Designing a helical minibinder against gp16

A surface that mixes exposed hydrophobic side chains with charged ones poses a chemical problem: a binder must cover the greasy parts without stripping water from charges it cannot pair. Such was the site on Mu-like prophage protein gp16, from Hyphomicrobiales. All structures and effects described here were computed by a predictive model, not measured.

The target sequence: MTRAAIAKIHVARKQLALSEENYRAILVRITGQDTSSGLNDRQVDDVLAEFRRLGWRPKKAFKPSDKPFVRLIYALWREAAKVGAMSSSSKPALRAFVERQTRRGGERGIDDPEFLRATDAYRVSEALKAMIKRAEDRARKFEERTDV

The starting binder, 93 residues long: SDIEDELYELQALLSMFEDGLEEEPPDLEAIGQIITDIRSKVASLFPDLVSDVDSIASEFNAGVGGNKEKIKEMVETLKDKIDDLREEIEESL

Co-folded model of the target and the binder:
């Protein structure tokens, strides 16, 4: 716990682009020392709280409150659009795709990634990866044959 | 970057694995595929953590039932180790 929390101080410093002088000043003000070595859990929490007040958001850390598979589906949709895997990259086109992938027993599927079951989200993401792969393979063969 | 994209996917796979265990009924085939994909990503990104994934997979394959909390604790431990390694990589840059 404490080792991981101290490591987050170093990540946050880099993400905030704090100068060495400003970083040390914050540590001294919050903890009384100019290094993160040996800080206890309360002191680390106090430093991280100050970093959050300065605008730090741990964007690359795993977060318990988010649905990462929803973000993954949007990221794959954007990648699919970039490689030309579909004719439309609009929000309605994504919702139509997700609905088609989650149909069962003649019933309408779910069209909003936010409401997918995790295993349906997995199947949607796998379908998107397959589309990207096919489009990339087509693009590579096309470049080998013609000037595009 | 490629590493950021791979970590993004690994985060999503871990989330889907945890949430899939709570589905009623659970789609065990899909969950089994998810843990296989997790292993592949971990083997590529954090090879020293593959044994942790194999332990999770072994517990899953023993039958999901009274051991859901044990599996979740193992996943949370793996996530903590991944976070530690990510931060070490960031410090080396």
């Amino acid at each position: 716990m404490t080792r991981a929390a101290i490591a987050k101080i170093h990540v946050a410093r880099k993400q905030l682009a704090l100068s060495e002088e400003n970083y040390r000043a914050i540590l001294v003000r919050i903890t009384g020392q100019d290094t993160s070595s040996g800080l206890n859990d309360r002191q680390v929490d106090d430093v991280l709280a100050e970093f959050r007040r300065l605008g730090w958001r741990p964007k690359k850390a795993f977060k318990p409150s988010d649905k990462p598979f929803v973000r993954l589906i949007y990221a794959l949709w954007r990648e699919a659009a970039k490689v030309g895997a579909m004719s439309s990259s609009s929000k309605p086109a994504l919702r139509a795709f997700v609905e088609r992938q989650t149909r069962r027993g003649g019933e309408r599927g779910i069209d909003d990634p936010e409401f997918l079951r995790a295993t349906d989200a997995y199947r949607v993401s796998e379908a998107l990866k397959a589309m990207i792969k096919r489009a990339e393979d087509r693009a590579r063969k096309f470049e080998e044959r013609t000037d595009v | 970057s490629d590493i950021e994209d791979e970590l993004y996917e690994l985060q999503a796979l871990l989330s889907m694995f945890e949430d899939g265990l709570e589905e009623e009924p659970p789609d065990l085939e899909a969950i089994g595929q998810i843990i296989t994909d997790i292993r592949s990503k971990v083997a590529s990104l954090f090879p020293d953590l593959v044994s942790d994934v194999d332990s999770i997979a072994s517990e899953f394959n023993a039958g999901v039932g009274g051991n859901k909390e044990k599996i979740k604790e193992m996943v949370e431990t793996l996530k903590d180790k991944i976070d530690d390694l990510r931060e070490e990589i960031e410090e080396s840059l």

The site was mostly helical. The target's P68, F69, L72 and Y122 offered nonpolar surface, while K67, R71, R117, R123, K129 and E126 supplied charge. The binder faced them with its first two helices and the loop between. Each trial made two mutations in the incumbent, the best design up to that point.

Trial 1. Changing Q to D at position 11 and S to Q at position 15, both in helix 1, was expected to improve binding. Where S15 had reached only the target's P68, the longer Q15 also met K67 and F69 and hydrogen-bonded to the F69 backbone, a plausible source of the gain. D11 largely withdrew from P68. Elsewhere, the binder's A12 gained contact with F69 and its Y8 lost a hydrogen bond to R71. This design became the incumbent.

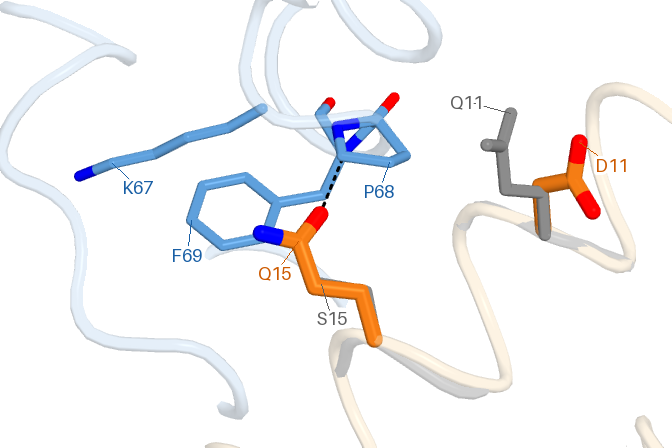
Q to D at 11 and S to Q at 15 near target K67, P68 and F69, with old side chains gray, new ones orange and target residues blue. Throughout, dashed lines are the polar contacts of just the one model drawn; some don't hold up in repeat predictions, and the text doesn't count them.

Trial 2. With A to V at position 12 and D to M at loop position 27, the binder fell far behind the incumbent in prediction. It could not be placed reliably, so only the old contacts offered clues. A12 had nestled against the target's P68, F69 and L72, where branched valine may not have fitted. Methionine could not replace the salt bridge from D27 to the target's R123.

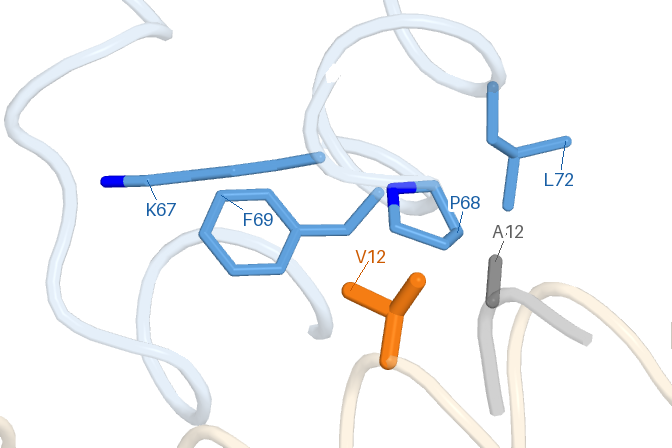
A to V at 12, overlaid on the earlier pose near target P68, F69 and L72.

Trial 3. Carrying E to W at position 9 and I to W at position 34, the binder had a much weaker predicted interaction than the incumbent. No dependable arrangement emerged. E9 had formed a salt bridge with the target's K129, and I34, in helix 2, had rested against Y122. Lost charge pairing or crowding by either large ring could have been responsible.

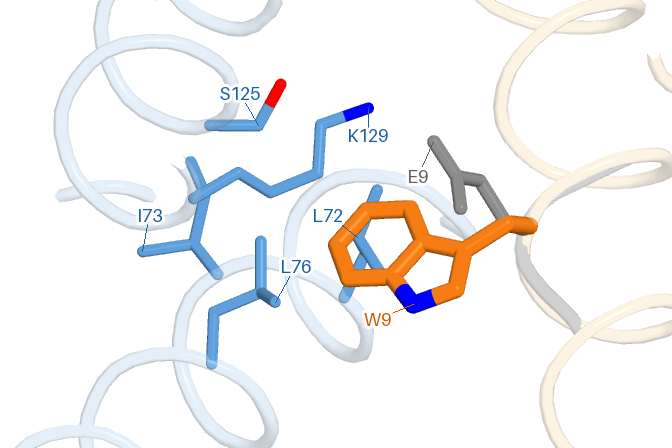
E to W at 9, overlaid on the earlier pose near target L72, S125 and K129.

Trial 4. Changing Y to F at position 8 and D to E at position 19, both in helix 1, was expected to strengthen binding. F8 gave up tyrosine's hydrogen bond to the target's R71 backbone, but kept contact with R71 and L72 and added A75. A fully nonpolar side chain may have suited that patch better. Position 19 only grazed F69 and A118, before and after. Both mutations were carried forward.

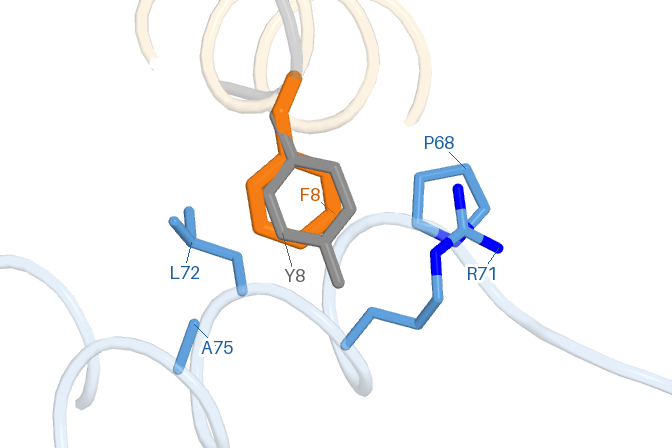
Y to F at 8 beside target R71, L72 and A75.

Trial 5. Assessed with F to Y at position 8 and Q to D at position 15, the binder was predicted to underperform the incumbent. Y8 regained its hydrogen bond to the target's R71 backbone but lost A75. The shorter D15 kept only P68, losing both the contact and the backbone bond with F69. Either change could have mattered, and the restored bond was evidently not enough to compensate.

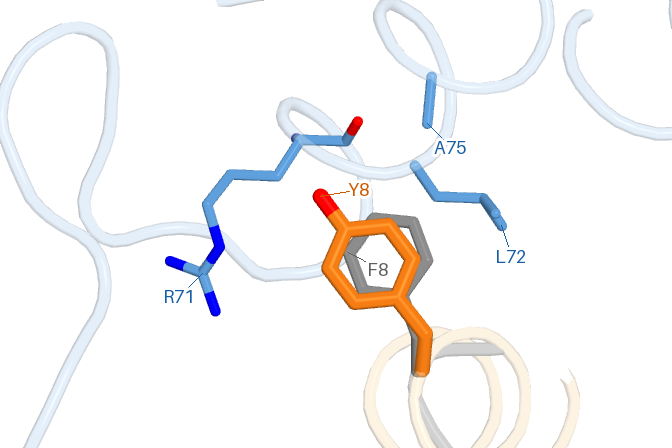
F to Y at 8 beside target R71, L72 and A75.

Trial 6. Carrying F to L at position 8 and Q to M at position 33, the binder formed a stronger modelled interaction than the incumbent. L8 lay against the target's R71 and L72 without reaching A75, so neither that contact nor a ring appeared essential. M33, in helix 2, touched Y122 as glutamine had, but offered the ring a more hydrophobic partner. The binder's D11 also settled against P68. The credit could not be divided, and this design became the incumbent.

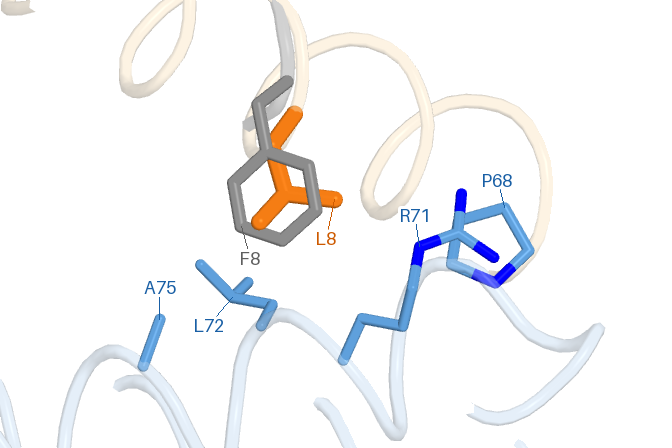
F to L at 8 near target R71, L72 and A75.

Trial 7. Changing A to K at position 12 and L to Y at position 13 was expected to weaken binding greatly. K12 kept the target's L72 but lost P68 and F69. Y13 stayed against Y122 and added hydrogen bonds to E126 and K129, yet the binder's L8 and E9 lost their hold around L72, and new charge interactions appeared near its loop. The larger side chains had probably shifted helix 1 out of its seat.

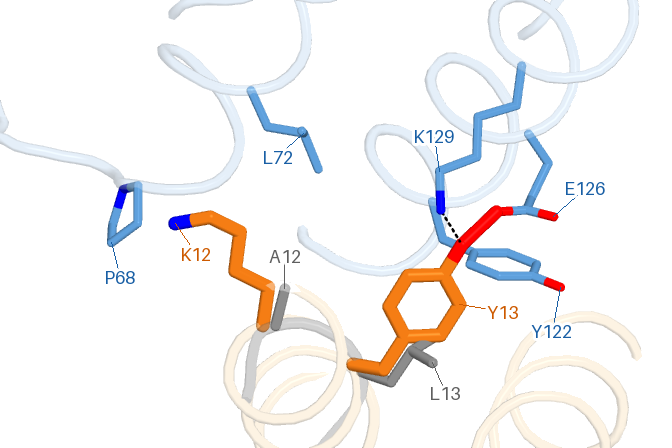
A to K at 12 and L to Y at 13 near target P68, L72, Y122, E126 and K129.

Trial 8. With D to Y at position 11 and M to V at position 16, the binder trailed the incumbent by a wide predicted margin. Y11 touched the target's P68, just as aspartate had. M16 had stretched across F69, A118, A121 and Y122, linking the two halves of the site, whereas V16 reached only F69 and A118. That lost reach, with valine's poorer fit to a helix, seemed the likelier cause.

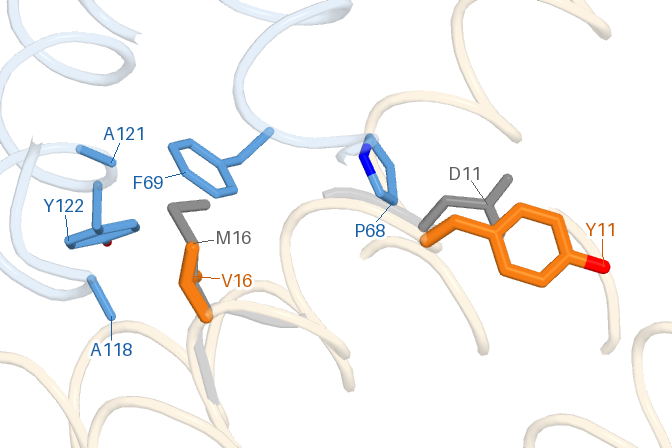
D to Y at 11 and M to V at 16 near target P68, F69, A118, A121 and Y122.

Trial 9. Carrying E to L at position 23 and D to F at position 27, the binder had a far weaker computed interaction than the incumbent. Its placement was uncertain. These loop acids had paired with the target's R117 and R123, respectively, and E23 had also hydrogen-bonded to the T119 side chain and the backbone of A118 and T119. Hydrocarbon side chains could supply none of those bonds.

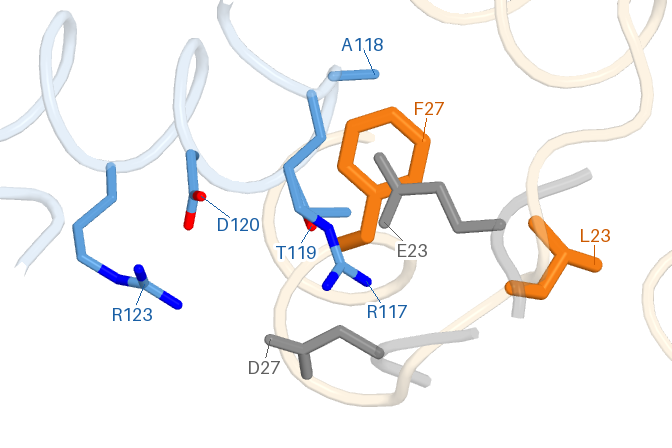
E to L at 23 and D to F at 27, overlaid on the earlier pose near target R117, T119 and R123.

Trial 10. Changing L to Y at position 8 and E to W at position 23 was expected to weaken binding severely. Again, no trustworthy complex was obtained. Tyrosine at 8 had been accommodated beside the target's R71 and L72 in earlier designs, so suspicion fell mainly on W23, which put a bulky ring in place of the carboxylate that had engaged R117, A118 and T119.

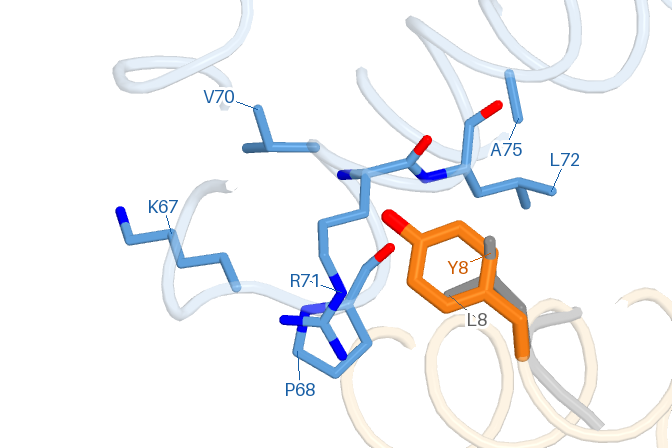
L to Y at 8, overlaid on the earlier pose near target R71, L72 and A75.

Trial 11. Assessed with E to K at position 9 and E to D at position 19, the binder did worse than the incumbent in prediction. E9 had touched the target's L72 and paired with K129, despite sitting near the like-charged E126. K9 lost that salt bridge and only brushed L72, suggesting that the pairing had outweighed the repulsion. Position 19 remained marginal to the interface.

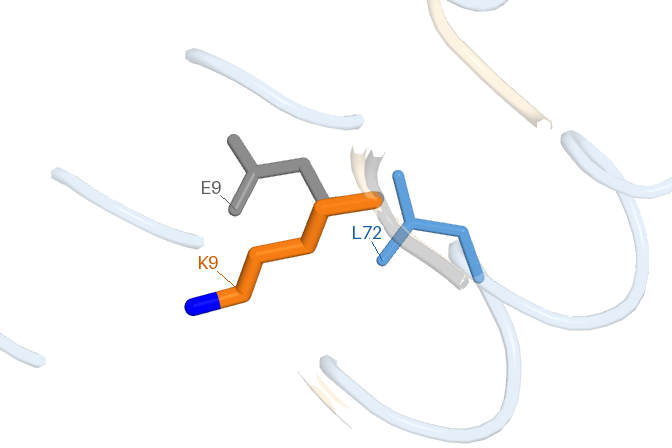
E to K at 9 near target L72.

Trial 12. Carrying Q to F at position 15 and E to R at position 23, the binder formed a modelled interaction much weaker than the incumbent's. F15 still covered the target's K67, P68 and F69 but could not bond to the F69 backbone. R23 lost glutamate's hydrogen bonds and set a positive charge beside R117, and the binder's D27 also parted from R123. Repulsion had probably unsettled the loop.

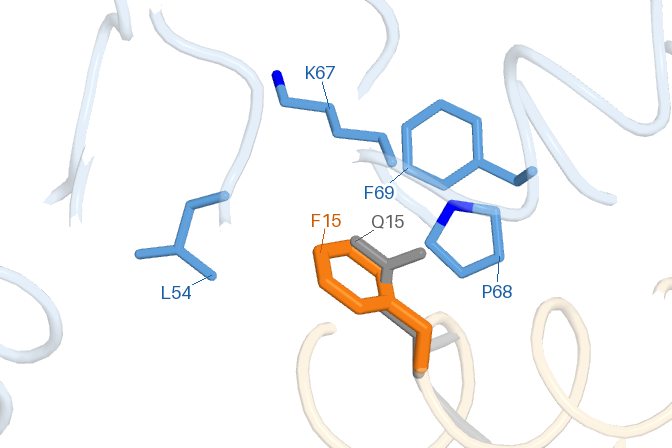
Q to F at 15 beside target K67, P68 and F69.

Trial 13. Changing E to I at position 9 and E to I at position 23 was expected to reduce binding. I9 lost the salt bridge to the target's K129 and scarcely met L72. I23 still touched R117 but made no polar bonds, and the binder's M16 lost A118. The decline was milder than in the other trials at position 23, although different accompanying mutations prevented a clean comparison.

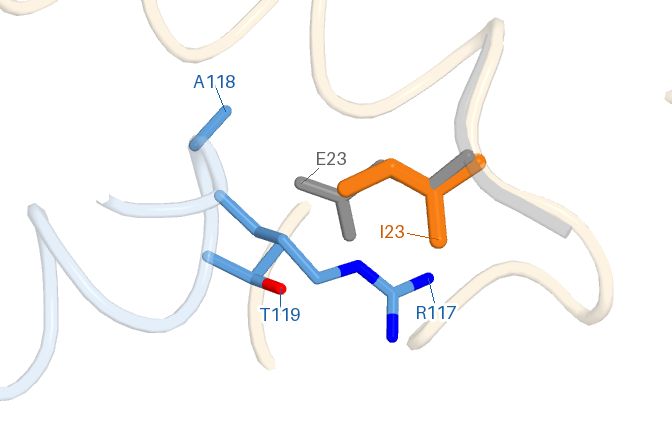
E to I at 23 near target R117, A118 and T119.

Trial 14. With E to D at position 9 and A to Q at position 12, the binder was predicted to fare far worse than the incumbent. D9 kept the charge but made no consistent target contact. Q12, although larger than alanine, only skimmed the target's P68, F69 and L72, while the binder's L8 and D11 lost their contacts. As in trial 7, a long residue at 12 may have pushed the helix away, so aspartate's shorter reach could not be blamed alone.

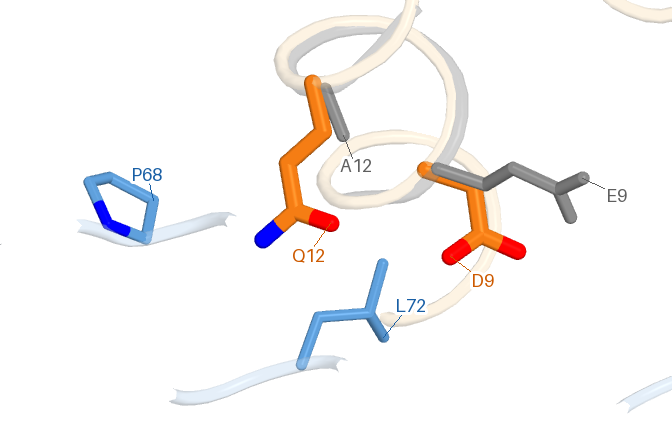
E to D at 9 and A to Q at 12 near target P68 and L72.

Trial 15. Carrying A to S at position 12 and I to E at position 34, the binder had a predicted interaction far below the incumbent's. No reliable binding geometry was found. Serine was small, but would have brought a hydroxyl to the target's nonpolar P68, F69 and L72. Glutamate would have put a charge where isoleucine had covered Y122. Either could have been costly to bury.

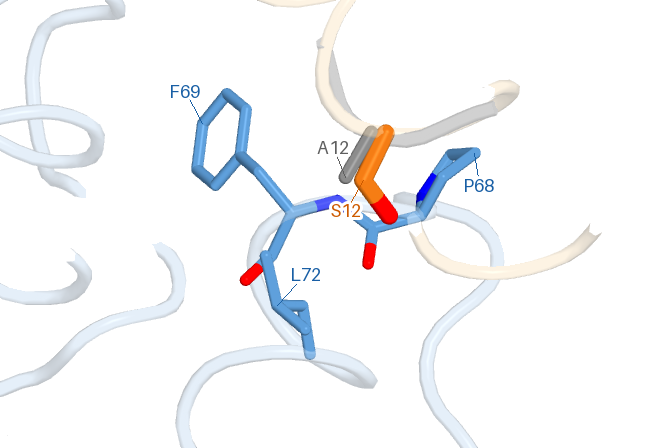
A to S at 12, overlaid on the earlier pose near target P68, F69 and L72.

Trial 16. Changing Q to W at position 15 and A to Y at position 30 was expected to weaken binding. W15 retained the target's K67, P68 and F69 but, like aspartate and phenylalanine, lacked the bond to the F69 backbone. Y30, in helix 2, extended alanine's contact with T119 to Y122 and R123. The wider contact brought no net benefit, perhaps because of the missing bond.

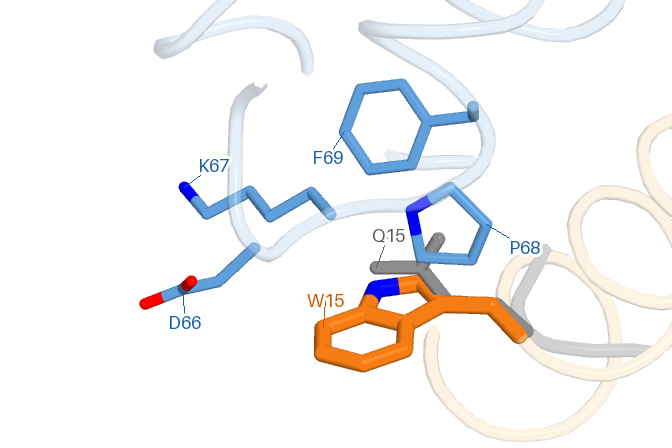
Q to W at 15 beside target K67, P68 and F69.

The best design overall was that of trial 6, which differed from the start by L8, D11, Q15, E19 and M33. Its interface was modelled with confidence, and its predicted binding was far better than the starting binder's.

The final sequence: SDIEDELLELDALLQMFEEGLEEEPPDLEAIGMIITDIRSKVASLFPDLVSDVDSIASEFNAGVGGNKEKIKEMVETLKDKIDDLREEIEESL

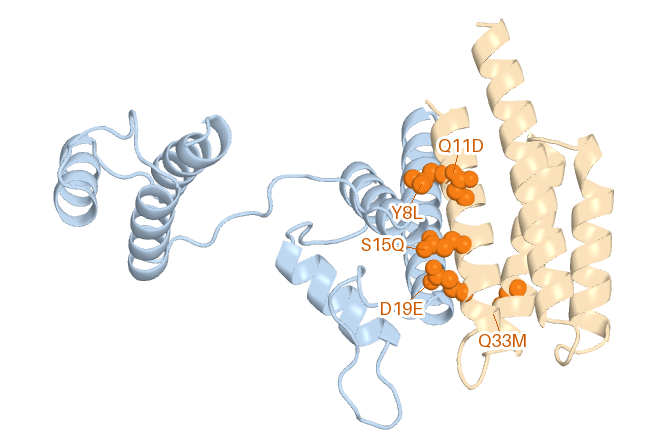
The final complex, with the target pale blue, the binder pale orange and side chains that differ from the start as orange spheres.

Because mutations came in pairs, the preferences of single positions remained inferences. On binder helix 1, the predictions favored a nonpolar residue such as leucine at 8 against the target's R71 and L72, and small, nonpolar alanine at 12 against P68, F69 and L72. They favored glutamine at 15 to bond with the F69 backbone, and long, flexible methionine at 16 to span F69 and Y122. The binder's L13, M33 and I34 gave Y122 hydrophobic neighbors.

Around this core, the predictions favored acids facing the target's basic residues: E9 for K129, E23 for R117 and the nearby hydrogen-bond donors, and D27 for R123. They disfavored larger or polar residues at 12, a shorter side chain at 16, bulk or charge at 34, loss or reversal of those negative charges, and aromatic rings that displaced a well-placed polar bond.